Interviewer: A tryptophan sits in a loop of the target, a helix-turn-helix domain protein from an uncultured archaeon, and a 74-residue minibinder lies against it.

The target reads: MIKTFKYRIYPKPKQEVILNQWLAQERFLWNHFVAQEKPKKDLNQKFSTSYDLNYQLPLIKKEYQWITVPSQSLQQVSRFLELDLQAYQKNPKEHGFPKFKKKYFQEYQSIYFPQFRENWITDKTIQLPCLGRGKDKQVRLKKHRDMSGVLKTVSITKDVDQWYVCCACEMPDVFPLEF

The starting binder reads: DEDLTDAIFEFVSEFDDLFDSASEGNPELTIKELRDLYNKYSSNYSKSDKKQFKKVLKIYIKVFLMELEDELSQ

The two are predicted to dock like this:
Amino acid sequence: MIKTFKYRIYPKPKQEVILNQWLAQERFLWNHFVAQEKPKKDLNQKFSTSYDLNYQLPLIKKEYQWITVPSQSLQQVSRFLELDLQAYQKNPKEHGFPKFKKKYFQEYQSIYFPQFRENWITDKTIQLPCLGRGKDKQVRLKKHRDMSGVLKTVSITKDVDQWYVCCACEMPDVFPLEF
Amino acid sequence: DEDLTDAIFEFVSEFDDLFDSASEGNPELTIKELRDLYNKYSSNYSKSDKKQFKKVLKIYIKVFLMELEDELSQ
């Protein structure tokens, strides 16, 4: 069973610039991939899998040298698009073709870290890979409760002008008494 | 280079703003507006570095045309 722990984080101004750049880069990659896949709908061609999309990432990063978001987060963009394409294929009446993402019309903006080490988060800070050198990768965190379970996925979410970390933790198969 | 990367990102950010506004029917995308935006960020860079701005521009134009095709099909 997965339980999510949400904590507010407080990036410094320079860290916030980088995080906003990462959000824009993931939006750019998503739109690049959607534009690549959309003609296949009308041509009755097979859509790319996340493996196919991930195979393209080194070439895309060479083409767009300004893309600096961590590679594991780019791979999650590929995975989300694959899931949306599969949902469209399974039931096109309920699941439309994946749409282009826009800067101001998204309710939430998130960067996913599907592989996150538990020692990168403490009671007071979270270390984000590639955010900076040494202490510059540490973002202040306000932890109002302890996490429990085994940390699996971390995401950084921007809600209007506030930043949060969401920690998805795997709980034991036995239902805990703390419901 | 950090300077080029920052300039490309500011170009992307301003293009995102223009693209979002055009989707709501506010400012129109014209050849002049696209050229002015490209020149604003790219004019002081080498021919090789200017290609980075052109590659971004090409993707945004492609995306815009696909959105327009969808609207014309409605």
């Amino acid at each position: 069973m997965i339980k999510t722990f949400k904590y507010r984080i407080y990036p410094k101004p320079k860290q916030e610039v980088i995080l906003n750049q990462w959000l824009a880069q993931e939006r750019f990659l998503w739109n690049h991939f959607v534009a690549q896949e959309k003609p296949k709908k009308d041509l009755n061609q097979k859509f790319s899998t996340s493996y196919d999309l991930n195979y393209q990432l080194p070439l895309i990063k060479k083409e767009y040298q300004w893309i600096t978001v961590p590679s594991q987060s780019l791979q999650q963009v590929s995975r989300f698009l694959e899931l949306d394409l599969q949902a469209y294929q399974k039931n096109p009446k309920e699941h439309g073709f994946p749409k282009f993402k826009k800067k101001y019309f998204q309710e939430y903006q998130s960067i996913y870290f599907p592989q996150f080490r538990e020692n990168w988060i403490t009671d007071k800070t979270i270390q984000l890979p590639c955010l900076g050198r040494g202490k510059d990768k540490q973002v202040r965190l306000k932890k109002h409760r302890d996490m429990s379970g085994v940390l699996k996925t971390v995401s950084i979410t921007k809600d209007v002008d506030q930043w949060y970390v969401c920690c998805a933790c795997e709980m034991p198969d036995v239902f805990p008494l703390e419901f | 280079d950090e300077d080029l990367t920052d300039a490309i990102f500011e170009f992307v950010s301003e293009f995102d703003d223009l693209f979002d506004s055009a989707s709501e029917g506010n400012p129109e995308l014209t050849i002049k507006e696209l050229r002015d935006l490209y020149n604003k960020y790219s004019s002081n860079y080498s021919k090789s570095d200017k290609k980075q701005f052109k590659k971004v521009l090409k993707i945004y134009i492609k995306v815009f045309l696909m959105e327009l095709e969808d609207e014309l099909s409605q």

How do they meet?

Designer: Binder helices 1 and 3 flank that tryptophan, the target's Trp66, and run past its Phe28 and Phe100 to a lysine-rich loop. Every structure and outcome here is computed, and nothing is measured.

Interviewer: The first step changes the binder with Asp20Leu and Ile59Trp. How does binding shift, if at all?

Designer: Downward, in the prediction. On helix 1, Leu20 loses the aspartate's hydrogen bonds to the target backbone at Lys103 and Tyr104. On helix 3, Trp59 keeps the target's Phe28 and His32 but trades Tyr64 for Asn31. Either change could be responsible.

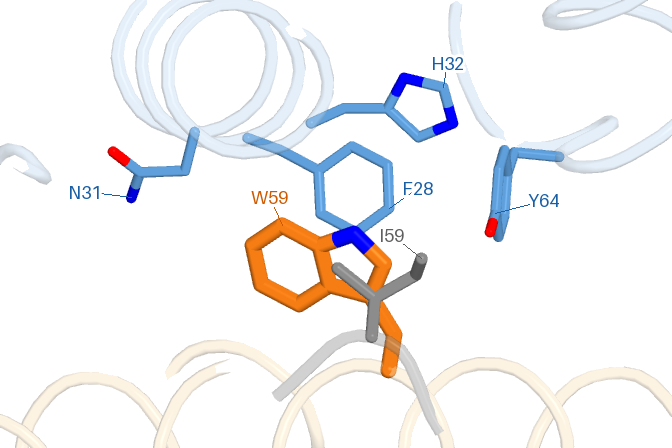
Ile59Trp beside the target's Phe28, Asn31, His32 and Tyr64, with the old side chain gray, the new one orange and target residues blue. Only one of the repeated predictions is pictured each time, with dashes for its possible hydrogen bonds; the description keeps to bonds found in a majority of the models.

Interviewer: Should Asp16Ser with Lys55Gln enhance or reduce affinity?

Designer: They are expected to reduce it. Ser16 only grazes the target's Arg27, and Gln55 stays against its Glu63 and Tyr64 without a charge. Both positions lose a salt bridge, a plausible cost.

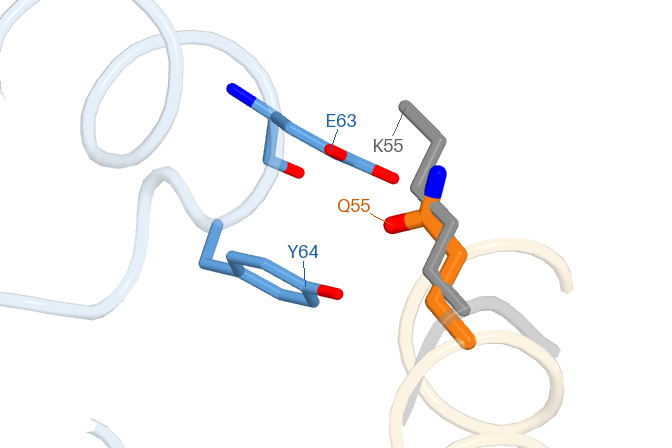
Lys55Gln with the target's Glu63 and Tyr64.

Interviewer: Is Lys62Ser with Glu67Asp an upgrade?

Designer: No, a predicted downgrade. Lys62 rests on the target's Ala35, while Glu67 touches its Phe100 and pairs with its Lys102. Both replacements are shorter, but the variant cannot be placed reliably, so lost reach is only a guess.

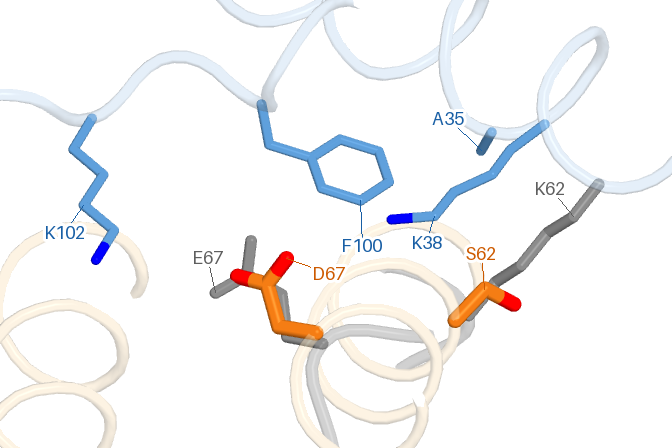
Glu67Asp and Lys62Ser with the target's Ala35, Lys38, Phe100 and Lys102.

Interviewer: With Ser13Asn, should we expect improvement?

Designer: Expect no meaningful change. Either small polar side chain hydrogen-bonds to the target's Lys103. The starting binder remains the working design.

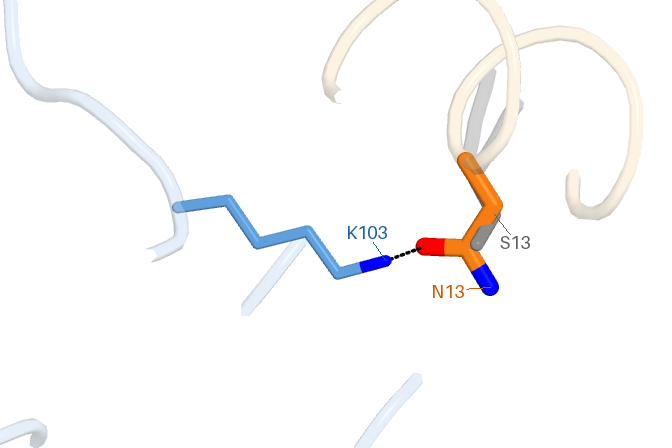
Ser13Asn with the target's Lys103.

Interviewer: What is the effect of Phe9Met?

Designer: Strongly positive, as modelled, and it enters the working design. Phe9, on helix 1, lies against the target's Asn20, Gln21 and Ala24. Met9 keeps Gln21 and reaches Gln25 and Trp66 instead, while the binder's Phe19 picks up the target's Phe100. A flexible, sulfur-bearing chain probably settles against the tryptophan where a rigid ring cannot.

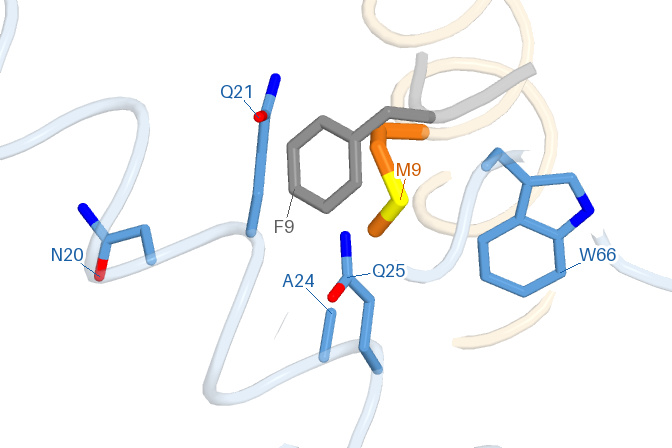
Phe9Met among the target's Asn20, Gln21, Ala24, Gln25 and Trp66.

Interviewer: Does Thr5Gln make a weaker binder?

Designer: Not weaker, just equivalent in the prediction. Gln5 keeps the threonine's contact with the target's Trp66 and adds hydrogen bonds to that residue's backbone and to Gln21. Such bonds may merely replace ones to water.

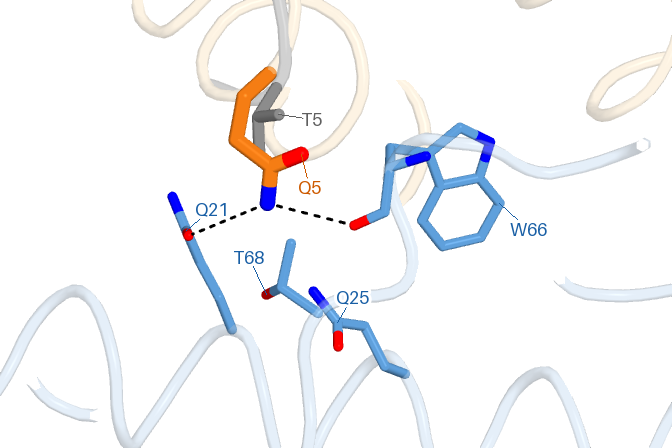
Thr5Gln near the target's Gln21, Gln25, Trp66 and Thr68.

Interviewer: Which way does binding move with Tyr60His and Asp70Glu?

Designer: Sharply downward, by computation. His60 still meets the target's Phe28, and Glu70 keeps the salt bridge to its Lys38, so their own contacts don't explain it. Elsewhere, the binder's Phe19 loses the target's Phe100 and Lys102, hinting at a wider shift.

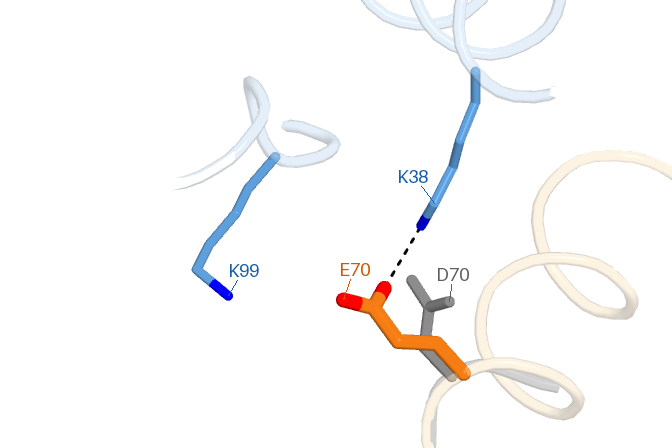
Asp70Glu with the target's Lys38 and Lys99.

Interviewer: Are Ile8Trp and Lys55Ile together enhancing or reducing?

Designer: They are expected to reduce affinity greatly. Ile8 sits against the target's Trp66, and Lys55 along its Glu63 and Tyr64. Crowding is conceivable, but the modelled arrangement is too uncertain to show new contacts or assign blame.

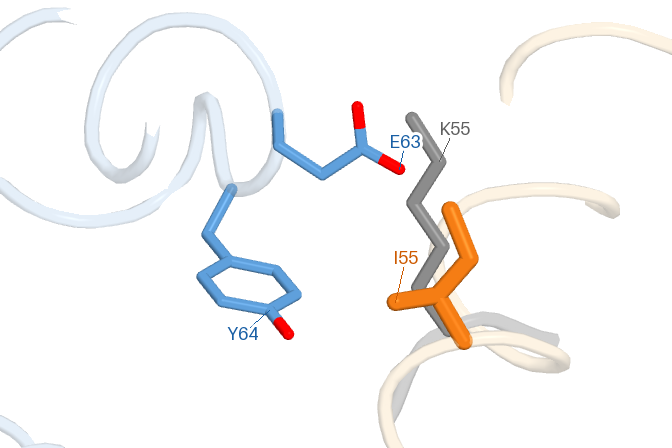
Lys55Ile with the target's Glu63 and Tyr64.

Interviewer: Does Asp20Phe improve on the working design?

Designer: It is a predicted sideways move. Phe20 gives up the backbone hydrogen bonds and touches only the target's Tyr104. Either aromatic contact compensates, or those bonds contribute little.

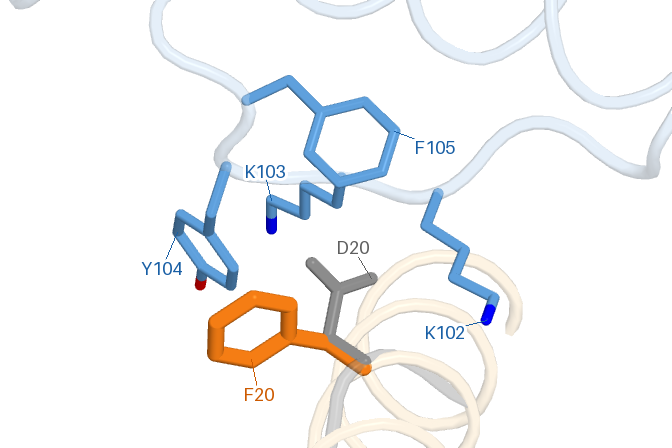
Asp20Phe beside the target's Lys102, Lys103, Tyr104 and Phe105.

Interviewer: Would Lys55Met help?

Designer: Expect no real difference. Methionine covers the target's Glu63 and Tyr64 as lysine does, so a long chain seems sufficient here without the charge.

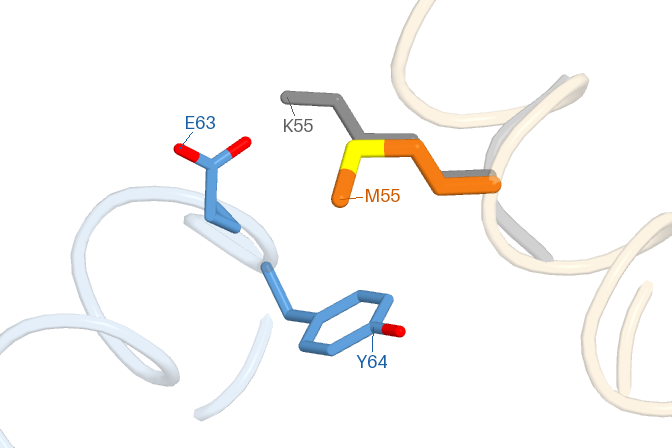
Lys55Met with the target's Glu63 and Tyr64.

Interviewer: And the effect of Val12Ser with Ile59Glu?

Designer: Strongly negative, in the model. Val12 only brushes the target's Trp66, and Ser12 has no lasting contact. Glu59 hydrogen-bonds to the target's His32 and Tyr64, but brings a charge against Phe28. Shielding that carboxylate from water may be costly, though the two changes aren't separated.

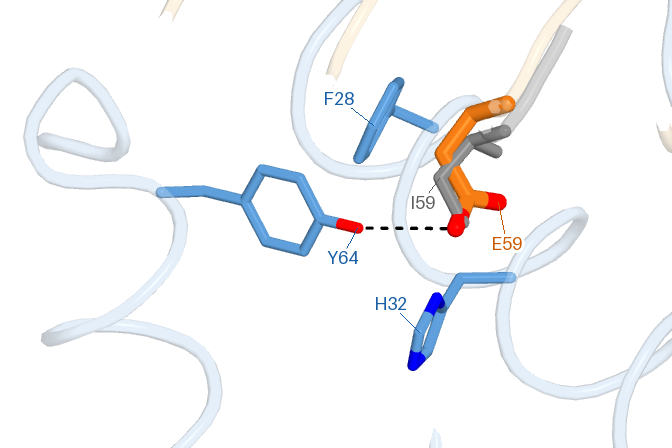
Ile59Glu with the target's Phe28, His32 and Tyr64.

Interviewer: Does Ile8Tyr weaken binding?

Designer: Yes, it is predicted to be much weaker. Tyr8 still touches the target's Trp66, but the binder's Phe19 loses the target's Phe100 and Lys102, and its Ile59 loses Tyr64. The ring may nudge the whole binder out of position.

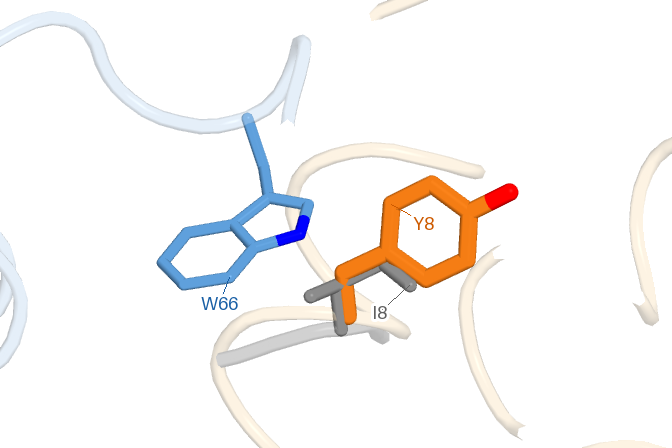
Ile8Tyr with the target's Trp66.

Interviewer: How does binding shift with Asp16Glu and Ile59Phe?

Designer: Upward, by prediction, and both join Met9 in the working design. Glu16 preserves the salt bridge to the target's Arg27 with a longer arm. Phe59 exchanges the target's Tyr64 for Asn31 and keeps Phe28 and His32, plausible partners for an aromatic ring. Trp59 has those same neighbors in a variant that declines, so contacts alone don't explain the gain, and neither change can take sole credit.

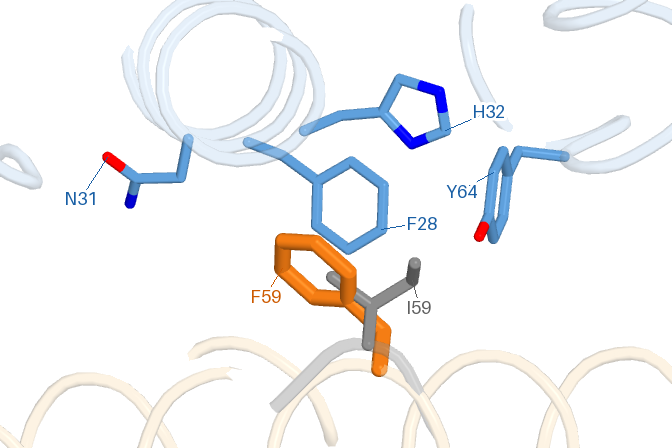
Ile59Phe among the target's Phe28, Asn31, His32 and Tyr64.

Interviewer: Is Thr5Gln with Ser43Ala enhancing or reducing?

Designer: Expected to be neither. Gln5 again bonds to the backbone of the target's Trp66 without evident benefit. Position 43, on binder helix 2, makes no persistent target contact with either residue.

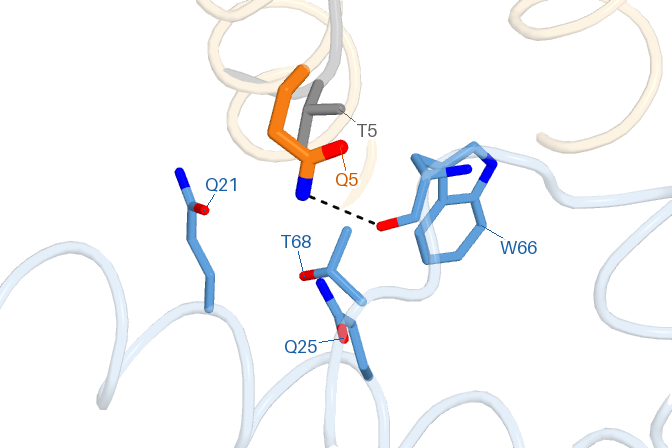
Thr5Gln with the target's Gln21, Gln25, Trp66 and Thr68.

Interviewer: Is Asp6Asn an upgrade?

Designer: No, it is computed to be level. Acid and amide both hydrogen-bond to the target's Gln21, so the charge on this helix 1 residue appears dispensable.

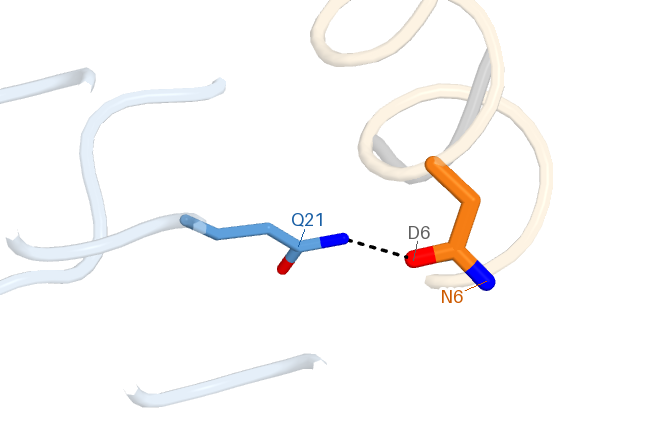
Asp6Asn with the target's Gln21.

Interviewer: Should we expect improvement from Ile8Gln?

Designer: No, expect a decline. Gln8 still meets the target's Trp66, but the binder's Met9 loses the target's Ala24, and its Gln52 loses Gln65. Since tyrosine also fares badly, this spot probably suits a compact, nonpolar side chain.

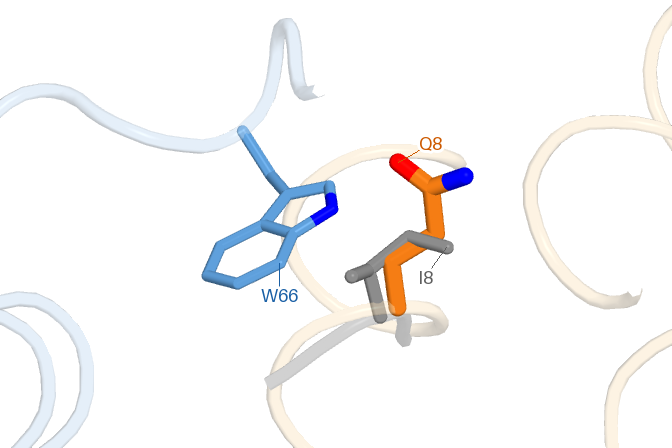
Ile8Gln with the target's Trp66.

Interviewer: Which design comes out best?

Designer: The one carrying Phe9Met, Asp16Glu and Ile59Phe. It is predicted to bind far better than the start, with a confidently modelled interface.

Its sequence is: DEDLTDAIMEFVSEFEDLFDSASEGNPELTIKELRDLYNKYSSNYSKSDKKQFKKVLKFYIKVFLMELEDELSQ

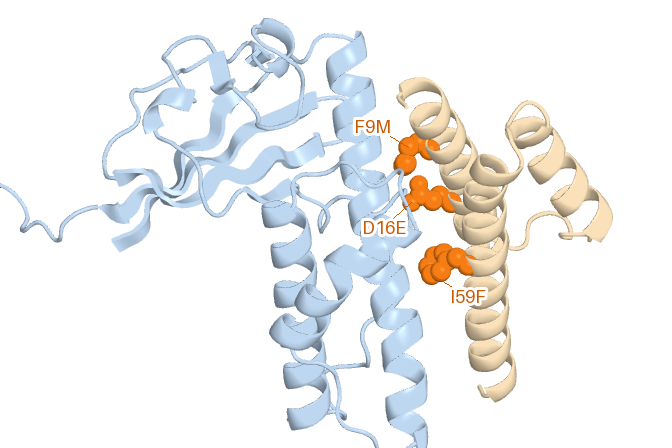
The final complex, with the target pale blue, the binder pale orange and side chains that differ from the start as orange spheres.

Interviewer: So what does this target want from a binder?

Designer: The predictions favor well-fitted nonpolar side chains around the target's Trp66: methionine at binder position 9, the clearest single gain, and isoleucine at 8, with Val56 alongside. They favor phenylalanine at 59, against the target's Phe28 and His32, together with glutamate at 16, facing its Arg27. The binder's Phe19, Val63 and Met66 cover the target's Phe100, while Asp17 and Asp70 pair with its Lys103 and Lys38.

Binder positions 5, 6, 13, 20 and 55 each tolerate a substitution, without predicted gain. The predictions argue against large rings or glutamine at 8. More tentatively, since these come in paired changes, they argue against tryptophan or an acid at 59, serine at 16, shortening 62 and 67, and combining His60 with Glu70.